Changing a nanobody against a Desulfofervidus auxilii protein

The target is the dinitrogenase iron-molybdenum cofactor biosynthesis domain-containing protein of Desulfofervidus auxilii.

Target sequence: MVYYKKTIVGIPVFGNRVAPRFDCALKMLILEVENGKLLRQKEITLSWQNPLSIINQIRSMAVDVLICGAIPCFWMRVLTWHGIKIISWVSGEWQEVLNLFLKGKLVNGWPWHCQHRRRKRWGYKFN

Starting nanobody, numbered sequentially: EVQLVESGGGLVQAGGSLRLSCAASGFTVSEGRSTWYRQAPGKEREWVAAIYRDGYPSYADSVKGRFTISRDNSKNTVYLQMNSLKPEDTAVYYCNVWIVIGFWNGDDYWGQGTQVTVSS

Backbone model:
């Protein structure tokens, strides 16, 4: 159960809610969790100058898991290549979403997004 | 046959230096993210430094400017150079390598840890 080990969670936010779109979010919470508990919380302002600036902000905070709303497939692929797990297409107040994550109950809202079937170029495959 | 082994810990005076090594066998460290963690007695394990697949390094604020993470791909080894050591750096240091598979899964490798003790 991943949620019991020390984990740094990034949540892009709009107000008190998970931002509807990752690539339009202005703020991100950095949440340090262990043993089902939130240990530390801070907020950073996202710099959307270019993709590398966002990647570096996330990497400089050692984010392990990104929990976000809608996210383009480019971002799904780039961030996971860097070793960042993503739970996407999530909505709600960030505290409620974090609580679901800590209980091991938070799931991707659209698990087939960005998946390709080998037989069809416009199909999806889960991977 | 799959192993991740830390070495290079020991006792050192404040202001001194140590170099930790994290040698892998059975998998390739450059295919993933490598991270050093530490845990002092009675405290929670904390992140120290990471080196990403492309070689980008990141550091916790408490060690910036004093510690350097690096990777030698030919030796399949990750290093942590620790300079200007302080008594608060006293901890067991753990090496971790995370290799992502797909969007959700991955291989998570941990060493057994190496003790660093900094005397004042």
């Amino acid at each position: 159960m991943v949620y019991y080990k020390k984990t740094i969670v990034g949540i892009p936010v709009f107000g008190n809610r998970v931002a509807p779109r990752f690539d339009c979010a202005l703020k991100m919470l950095i949440l340090e969790v262990e043993n089902g508990k939130l240990l530390r919380q801070k907020e950073i302002t996202l710099s959307w100058q270019n993709p590398l600036s966002i990647i570096n902000q996330i990497r400089s905070m050692a984010v392990d898991v990104l929990i976000c709303g809608a996210i383009p497939c480019f971002w799904m692929r780039v961030l996971t290549w860097h070793g960042i797990k993503i739970i996407s297409w999530v909505s709600g107040e960030w505290q409620e979403v974090l609580n679901l994550f800590l209980k091991g109950k938070l799931v991707n809202g659209w698990p087939w997004h960005c998946q390709h079937r080998r037989r069809k170029r416009w199909g999806y495959k889960f991977n | 046959e799959v192993q991740l082994v830390e070495s290079g810990g020991g006792l050192v005076q404040a202001g001194g230096s140590l170099r930790l090594s994290c040698a892998a066998s059975g998998f390739t460290v450059s295919e993933g993210r490598s991270t050093w963690y530490r845990q002092a007695p009675g405290k929670e394990r904390e992140w120290v430094a990471a080196i990403y697949r492309d070689g980008y390094p990141s550091y916790a604020d408490s060690v910036k400017g004093r510690f350097t993470i690096s990777r030698d791909n030919s030796k399949n080894t990750v290093y942590l150079q620790m300079n200007s050591l302080k008594p608060e750096d006293t901890a067991v240091y753990y090496c971790n390598v995370w290799i992502v598979i797909g969007f959700w899964n991955g291989d998570d490798y941990w060493g057994q840890g190496t003790q660093v003790t900094v005397s004042s």

All structures and binding effects here are computed predictions, not laboratory measurements.

The first candidate combines Tyr52Met, Asp54Asn and Tyr56Pro in CDR2 with Phe103Leu in CDR3, and is predicted to bind far more weakly than the starting baseline. No reliable pose emerges. The three original CDR2 residues all engage target Arg59, while Phe103 lies against target Met76, Arg77, Thr80 and Cys114, so no single change can be blamed.

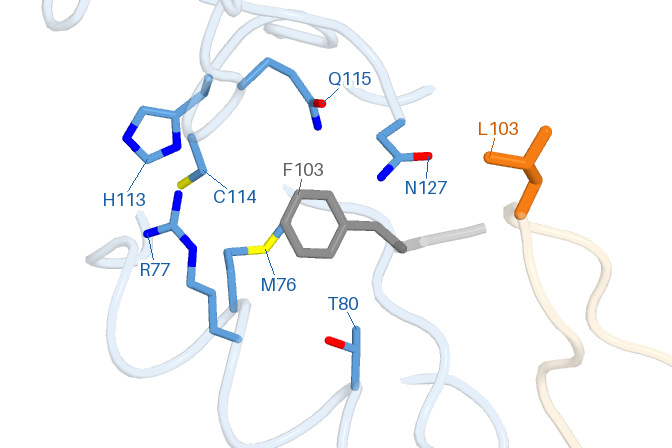
Phe103Leu overlaid on the earlier pose near target Met76, Arg77, Thr80 and Cys114, with the old side chain gray, the new orange and target residues blue. Dashes in these pictures mark polar contacts in a single prediction; only those that persist from model to model count as bonds in the text.

The Trp98Leu variant, altered in CDR3, is expected to lose much of its affinity. Tryptophan hydrogen-bonds to the backbone of target Gly83 and rests against Gly83 and Lys85. Leucine lacks both the broad ring and its NH donor, which may explain why this candidate cannot be placed confidently.

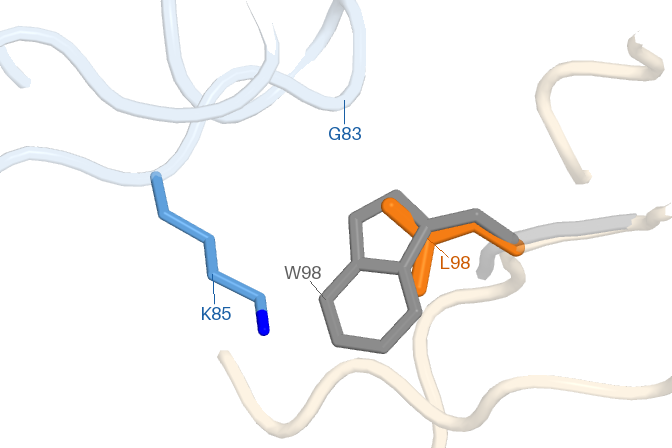
Trp98Leu overlaid on the earlier pose beside target Gly83 and Lys85.

Should the binder carry Tyr56Phe, its predicted affinity holds about steady. Either ring lies against target Asn56 and Arg59, suggesting that the hydroxyl contributes little. The baseline keeps tyrosine.

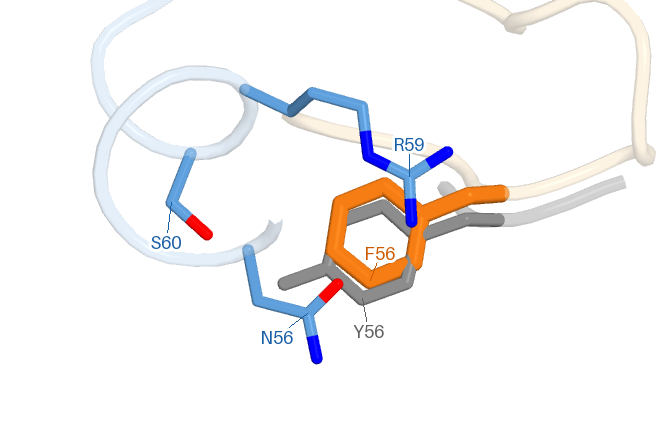
Tyr56Phe with target Asn56, Arg59 and Ser60.

Arg33Thr, Tyr52Ser, Asp54Gly and Val100Thr together may leave the binder far less potent in the model, with no dependable pose. Arg33, in CDR1, normally forms a salt bridge with target Asp64 and a hydrogen bond to the Val63 backbone. Binder Asp54 pairs with target Arg59, so both charge pairs go at once, along with the ring at 52.

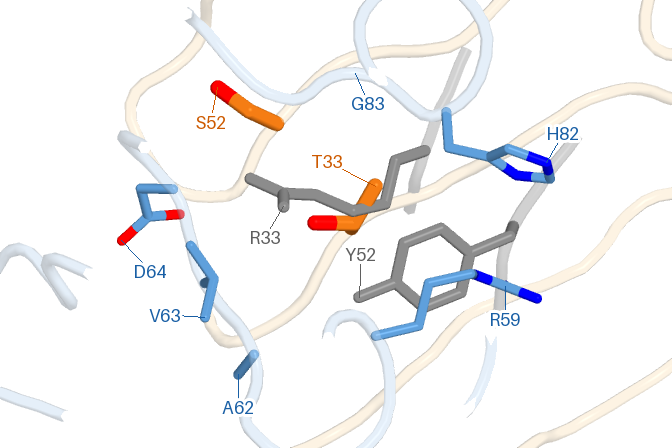
Arg33Thr and Tyr52Ser near target Arg59, Val63, Asp64 and His82.

The variant with Ser58Ala in CDR2 and Gly102Ala, Phe103Tyr and Gly106Ala in CDR3 is predicted to gain affinity, and becomes the baseline. Tyr103 keeps the packing on target Met76, Thr80 and Cys114, though not Arg77 here. It adds a hydrogen bond to the backbone of Cys114 and a main-chain pairing with Ile86. Ala58 gives up serine's bond to the target Arg59 backbone but still meets Ser60, while Ala102 and Ala106 only graze target Thr80 and Lys85. The new bonds could help, as could a stiffer loop with fewer glycines, but nothing separates these effects.

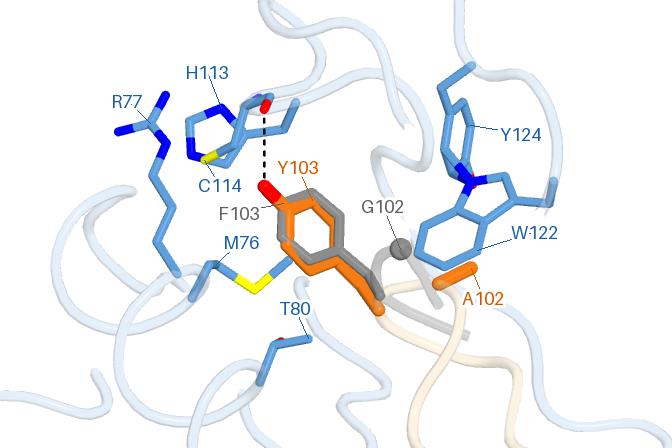
Phe103Tyr and Gly102Ala near target Met76, Arg77, Thr80 and Cys114.

With Asp54Ile, Ile101Val, Tyr103Asn and Asp107Glu, computed affinity falls sharply, and the pose becomes uncertain. Binder positions 101 and 107 have no lasting target contact. The likelier causes are the lost charge pair with target Arg59 and the missing ring at 103.

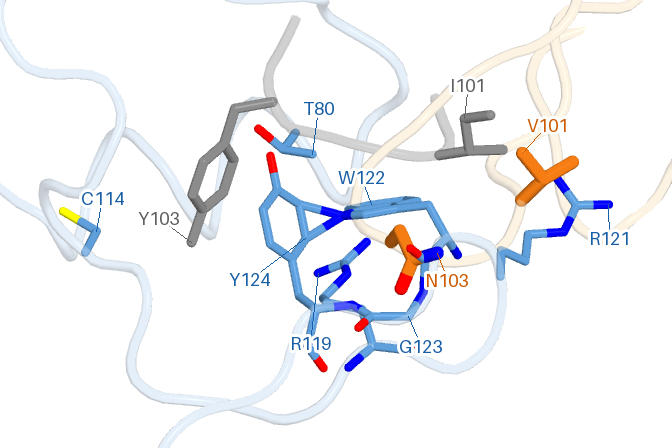
Tyr103Asn and Ile101Val overlaid on the earlier pose near target Thr80, Cys114 and Trp122.

Asp54Trp alone is predicted to make the binder much less potent than the baseline. Aspartate pairs with target Arg59 and touches Trp81, whereas tryptophan yields no convincing complex. This isolates position 54 as sensitive, probably through the lost negative charge, though the added bulk may also matter.

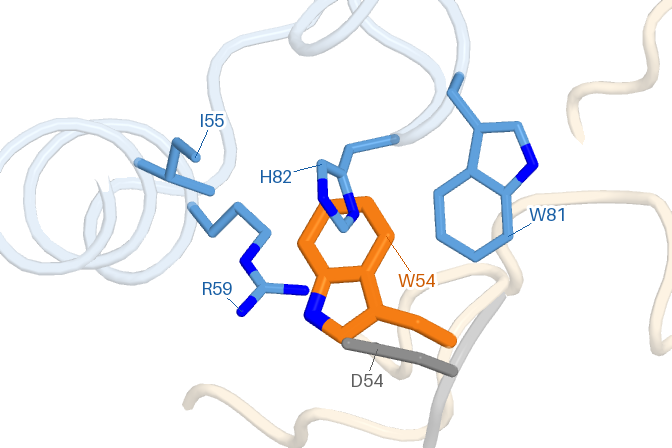
Asp54Trp overlaid on the earlier pose beside target Arg59, Trp81 and His82.

The candidate carrying Asp54Gln, Tyr59Ile, Tyr103Val and Asp108Gly is expected to lose a great deal of affinity, and its placement is unresolved. In the baseline, binder Tyr59 and Asp108 just brush target Ser60 and Lys5. Suspicion again falls on the neutralized position 54 and on 103, where valine offers far less surface than tyrosine.

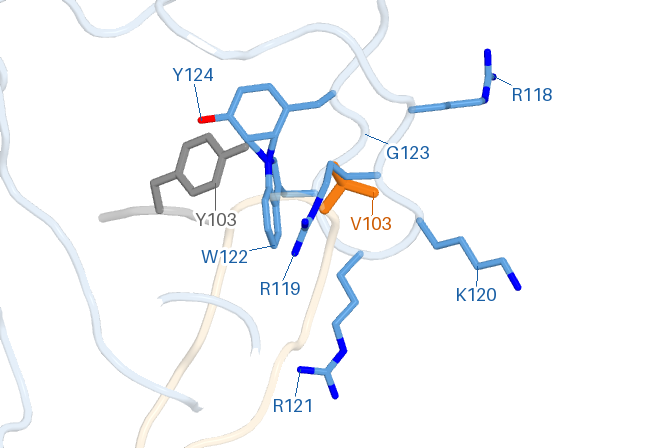
Tyr103Val overlaid on the earlier pose near target Arg121, Trp122 and Tyr124.

If the binder takes Tyr52Trp, its predicted affinity rises, and this becomes the baseline. Tryptophan preserves the hydrogen bond to the target Arg59 backbone and the packing on Arg59 and His82, and also reaches Ala62 and Ile84. The larger ring seems to fill this partly nonpolar patch better while still supplying a donor. Elsewhere, binder Arg33 gains contact with target Ala62, framework Tyr37 meets target Lys6, and framework Arg45 forms a salt bridge with target Glu34, although binder Val100 leaves target Thr80.

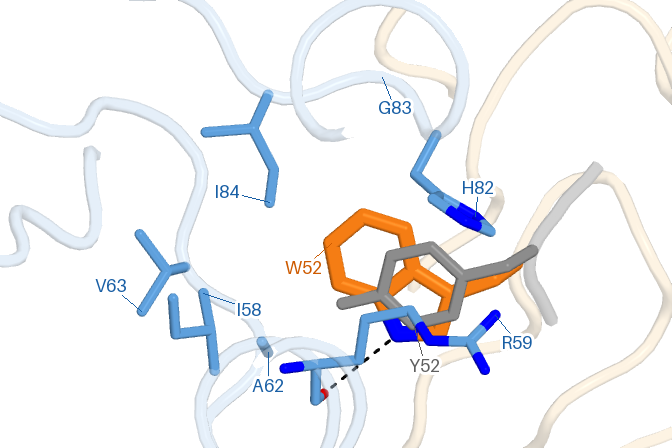
Tyr52Trp among target Arg59, Ala62, His82 and Ile84.

Trp52Phe, Tyr56Met, Val100Tyr and Asp108Tyr may jointly render the binder far less potent, the model finding no trustworthy pose. Phenylalanine at 52 has no side-chain donor, position 56 loses its ring, and 108 can no longer form the salt bridge this baseline makes with target Lys5. Tyrosine at 100 might also crowd target Gly83, Ile84 and Lys85.

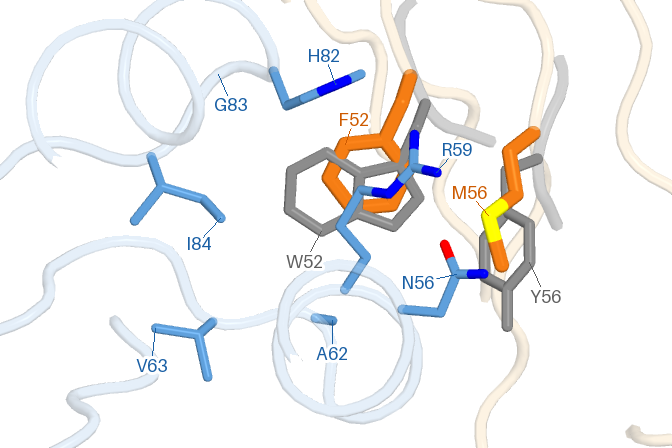
Trp52Phe and Tyr56Met near target Asn56, Arg59, Ala62 and His82.

The variant with Arg33Lys, Arg53Thr, Asp54Ser and Asn105Arg is computed to lose affinity heavily, without a settled pose. Lysine keeps the charge at 33 but may not reproduce arginine's bonds to target Ala62, Val63 and Asp64. Threonine is probably too short to match Arg53's packing and hydrogen bond at target Trp81, and arginine at 105 could repel target Lys85. The salt bridge from 54 is also gone, so the cause stays open.

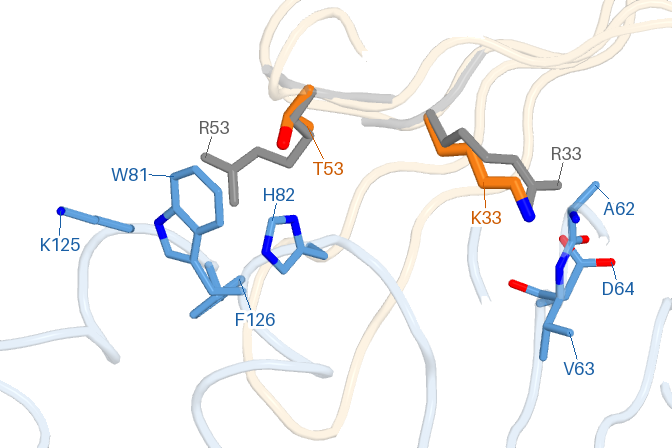
Arg33Lys and Arg53Thr overlaid on the earlier pose near target Ala62, Val63, Asp64 and Trp81.

Should the binder carry Tyr56Asn, its modelled affinity drops steeply. The new side chain still touches target Arg59 but no longer target Asn56. Binder Arg33, Arg45 and Ala58 also lose contacts, while Trp98 and Trp104 pick up target Lys5 and Pro111. Since phenylalanine is tolerated at 56, the ring appears to be what counts.

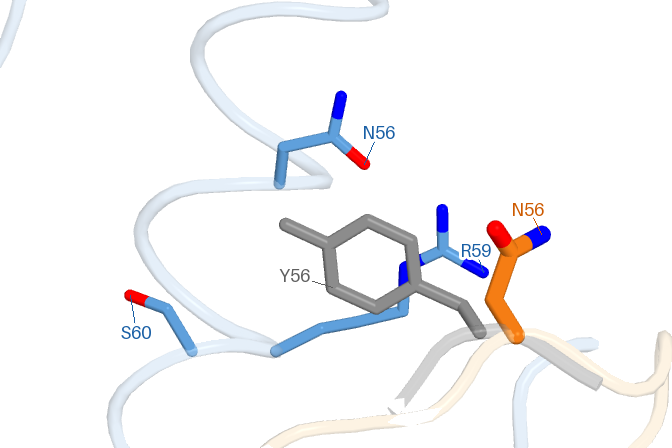
Tyr56Asn with target Asn56, Arg59 and Ser60.

Val100Met is predicted to leave the binder about as potent as the baseline. Methionine covers the same target residues, Gly83, Ile84 and Lys85, so its extra length apparently buys nothing. Binder Trp98 loses its contacts with target Asp64 and Lys85, and Arg33 its packing on target Ala62, at no clear cost. Valine stays.

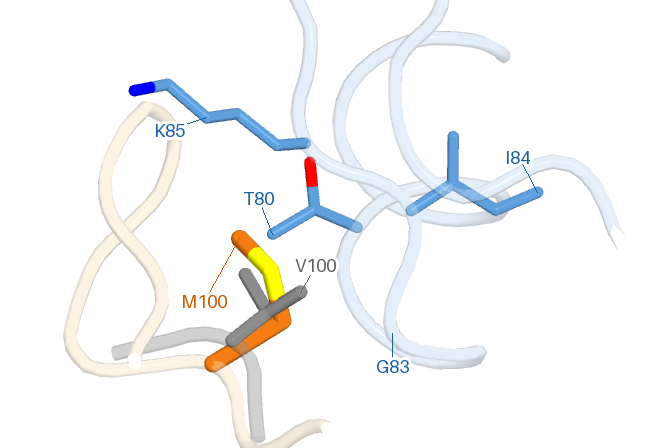
Val100Met beside target Thr80, Gly83, Ile84 and Lys85.

The candidate combining Ala50Met, Asp54His, Val100Asp and Trp104Leu is expected to lose much of its affinity, and gives no credible pose. Histidine removes the acid facing target Arg59, and aspartate puts a charge where valine makes nonpolar contacts. Binder Ala50 and Trp104 touch the target only lightly, although a longer residue at 50 could crowd target Ala62.

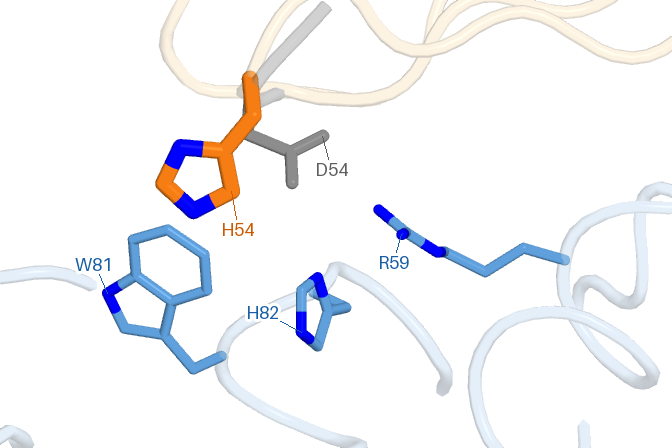
Asp54His overlaid on the earlier pose beside target Arg59, Trp81 and His82.

With Ala50Leu, Asp54Gly, Val100Leu and Ile101Ala, predicted affinity falls a long way, and the binder cannot be reliably placed. Ile101 has no stable target contact, and the tolerance of methionine at 100 makes leucine a weaker suspect. Losing the salt bridge to target Arg59, or adding bulk at 50, seems more likely.

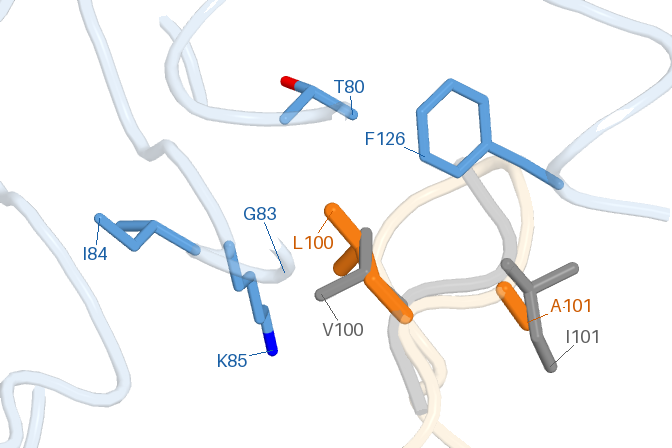
Val100Leu and Ile101Ala overlaid on the earlier pose near target Thr80, Gly83, Ile84 and Lys85.

The best design overall carries Tyr52Trp, Ser58Ala, Gly102Ala, Phe103Tyr and Gly106Ala. It is predicted to bind far better than the start, with a confidently modelled interface.

Final sequence: EVQLVESGGGLVQAGGSLRLSCAASGFTVSEGRSTWYRQAPGKEREWVAAIWRDGYPAYADSVKGRFTISRDNSKNTVYLQMNSLKPEDTAVYYCNVWIVIAYWNADDYWGQGTQVTVSS

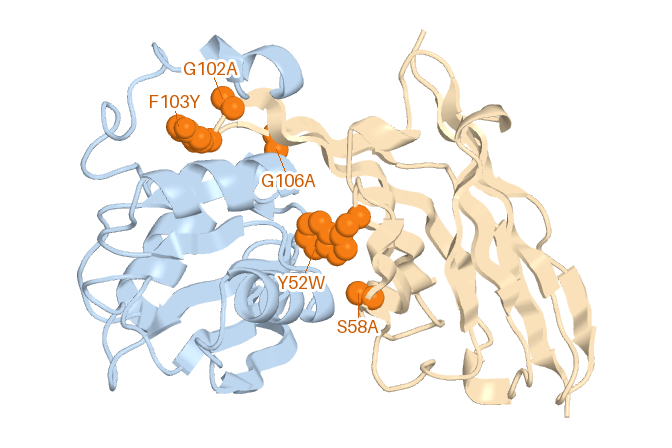
The final complex, target pale blue and binder pale orange, with side chains that differ from the start as orange spheres.

The predictions favor a binder that surrounds target Arg59 with a large aromatic hydrogen-bond donor at 52, aspartate at 54 and an aromatic ring at 56. In CDR3 they favor tryptophan at 98 against target Asp64, Val65 and Lys85, and a nonpolar residue such as valine or methionine at 100. Tyrosine at 103 packs against target Met76, Arg77, Thr80, Cys114 and Trp122, though its benefit is seen only alongside other changes. Binder Arg33, Arg45 and Asp108 complement target Asp64, Glu34 and Lys5, and look worth keeping, although none is tested alone.

The predictions argue against trading the rings at 56 or 98 for smaller side chains, and against replacing Asp54. Every candidate lacking that aspartate fares far worse, with the caveat that only Asp54Trp tests the position by itself.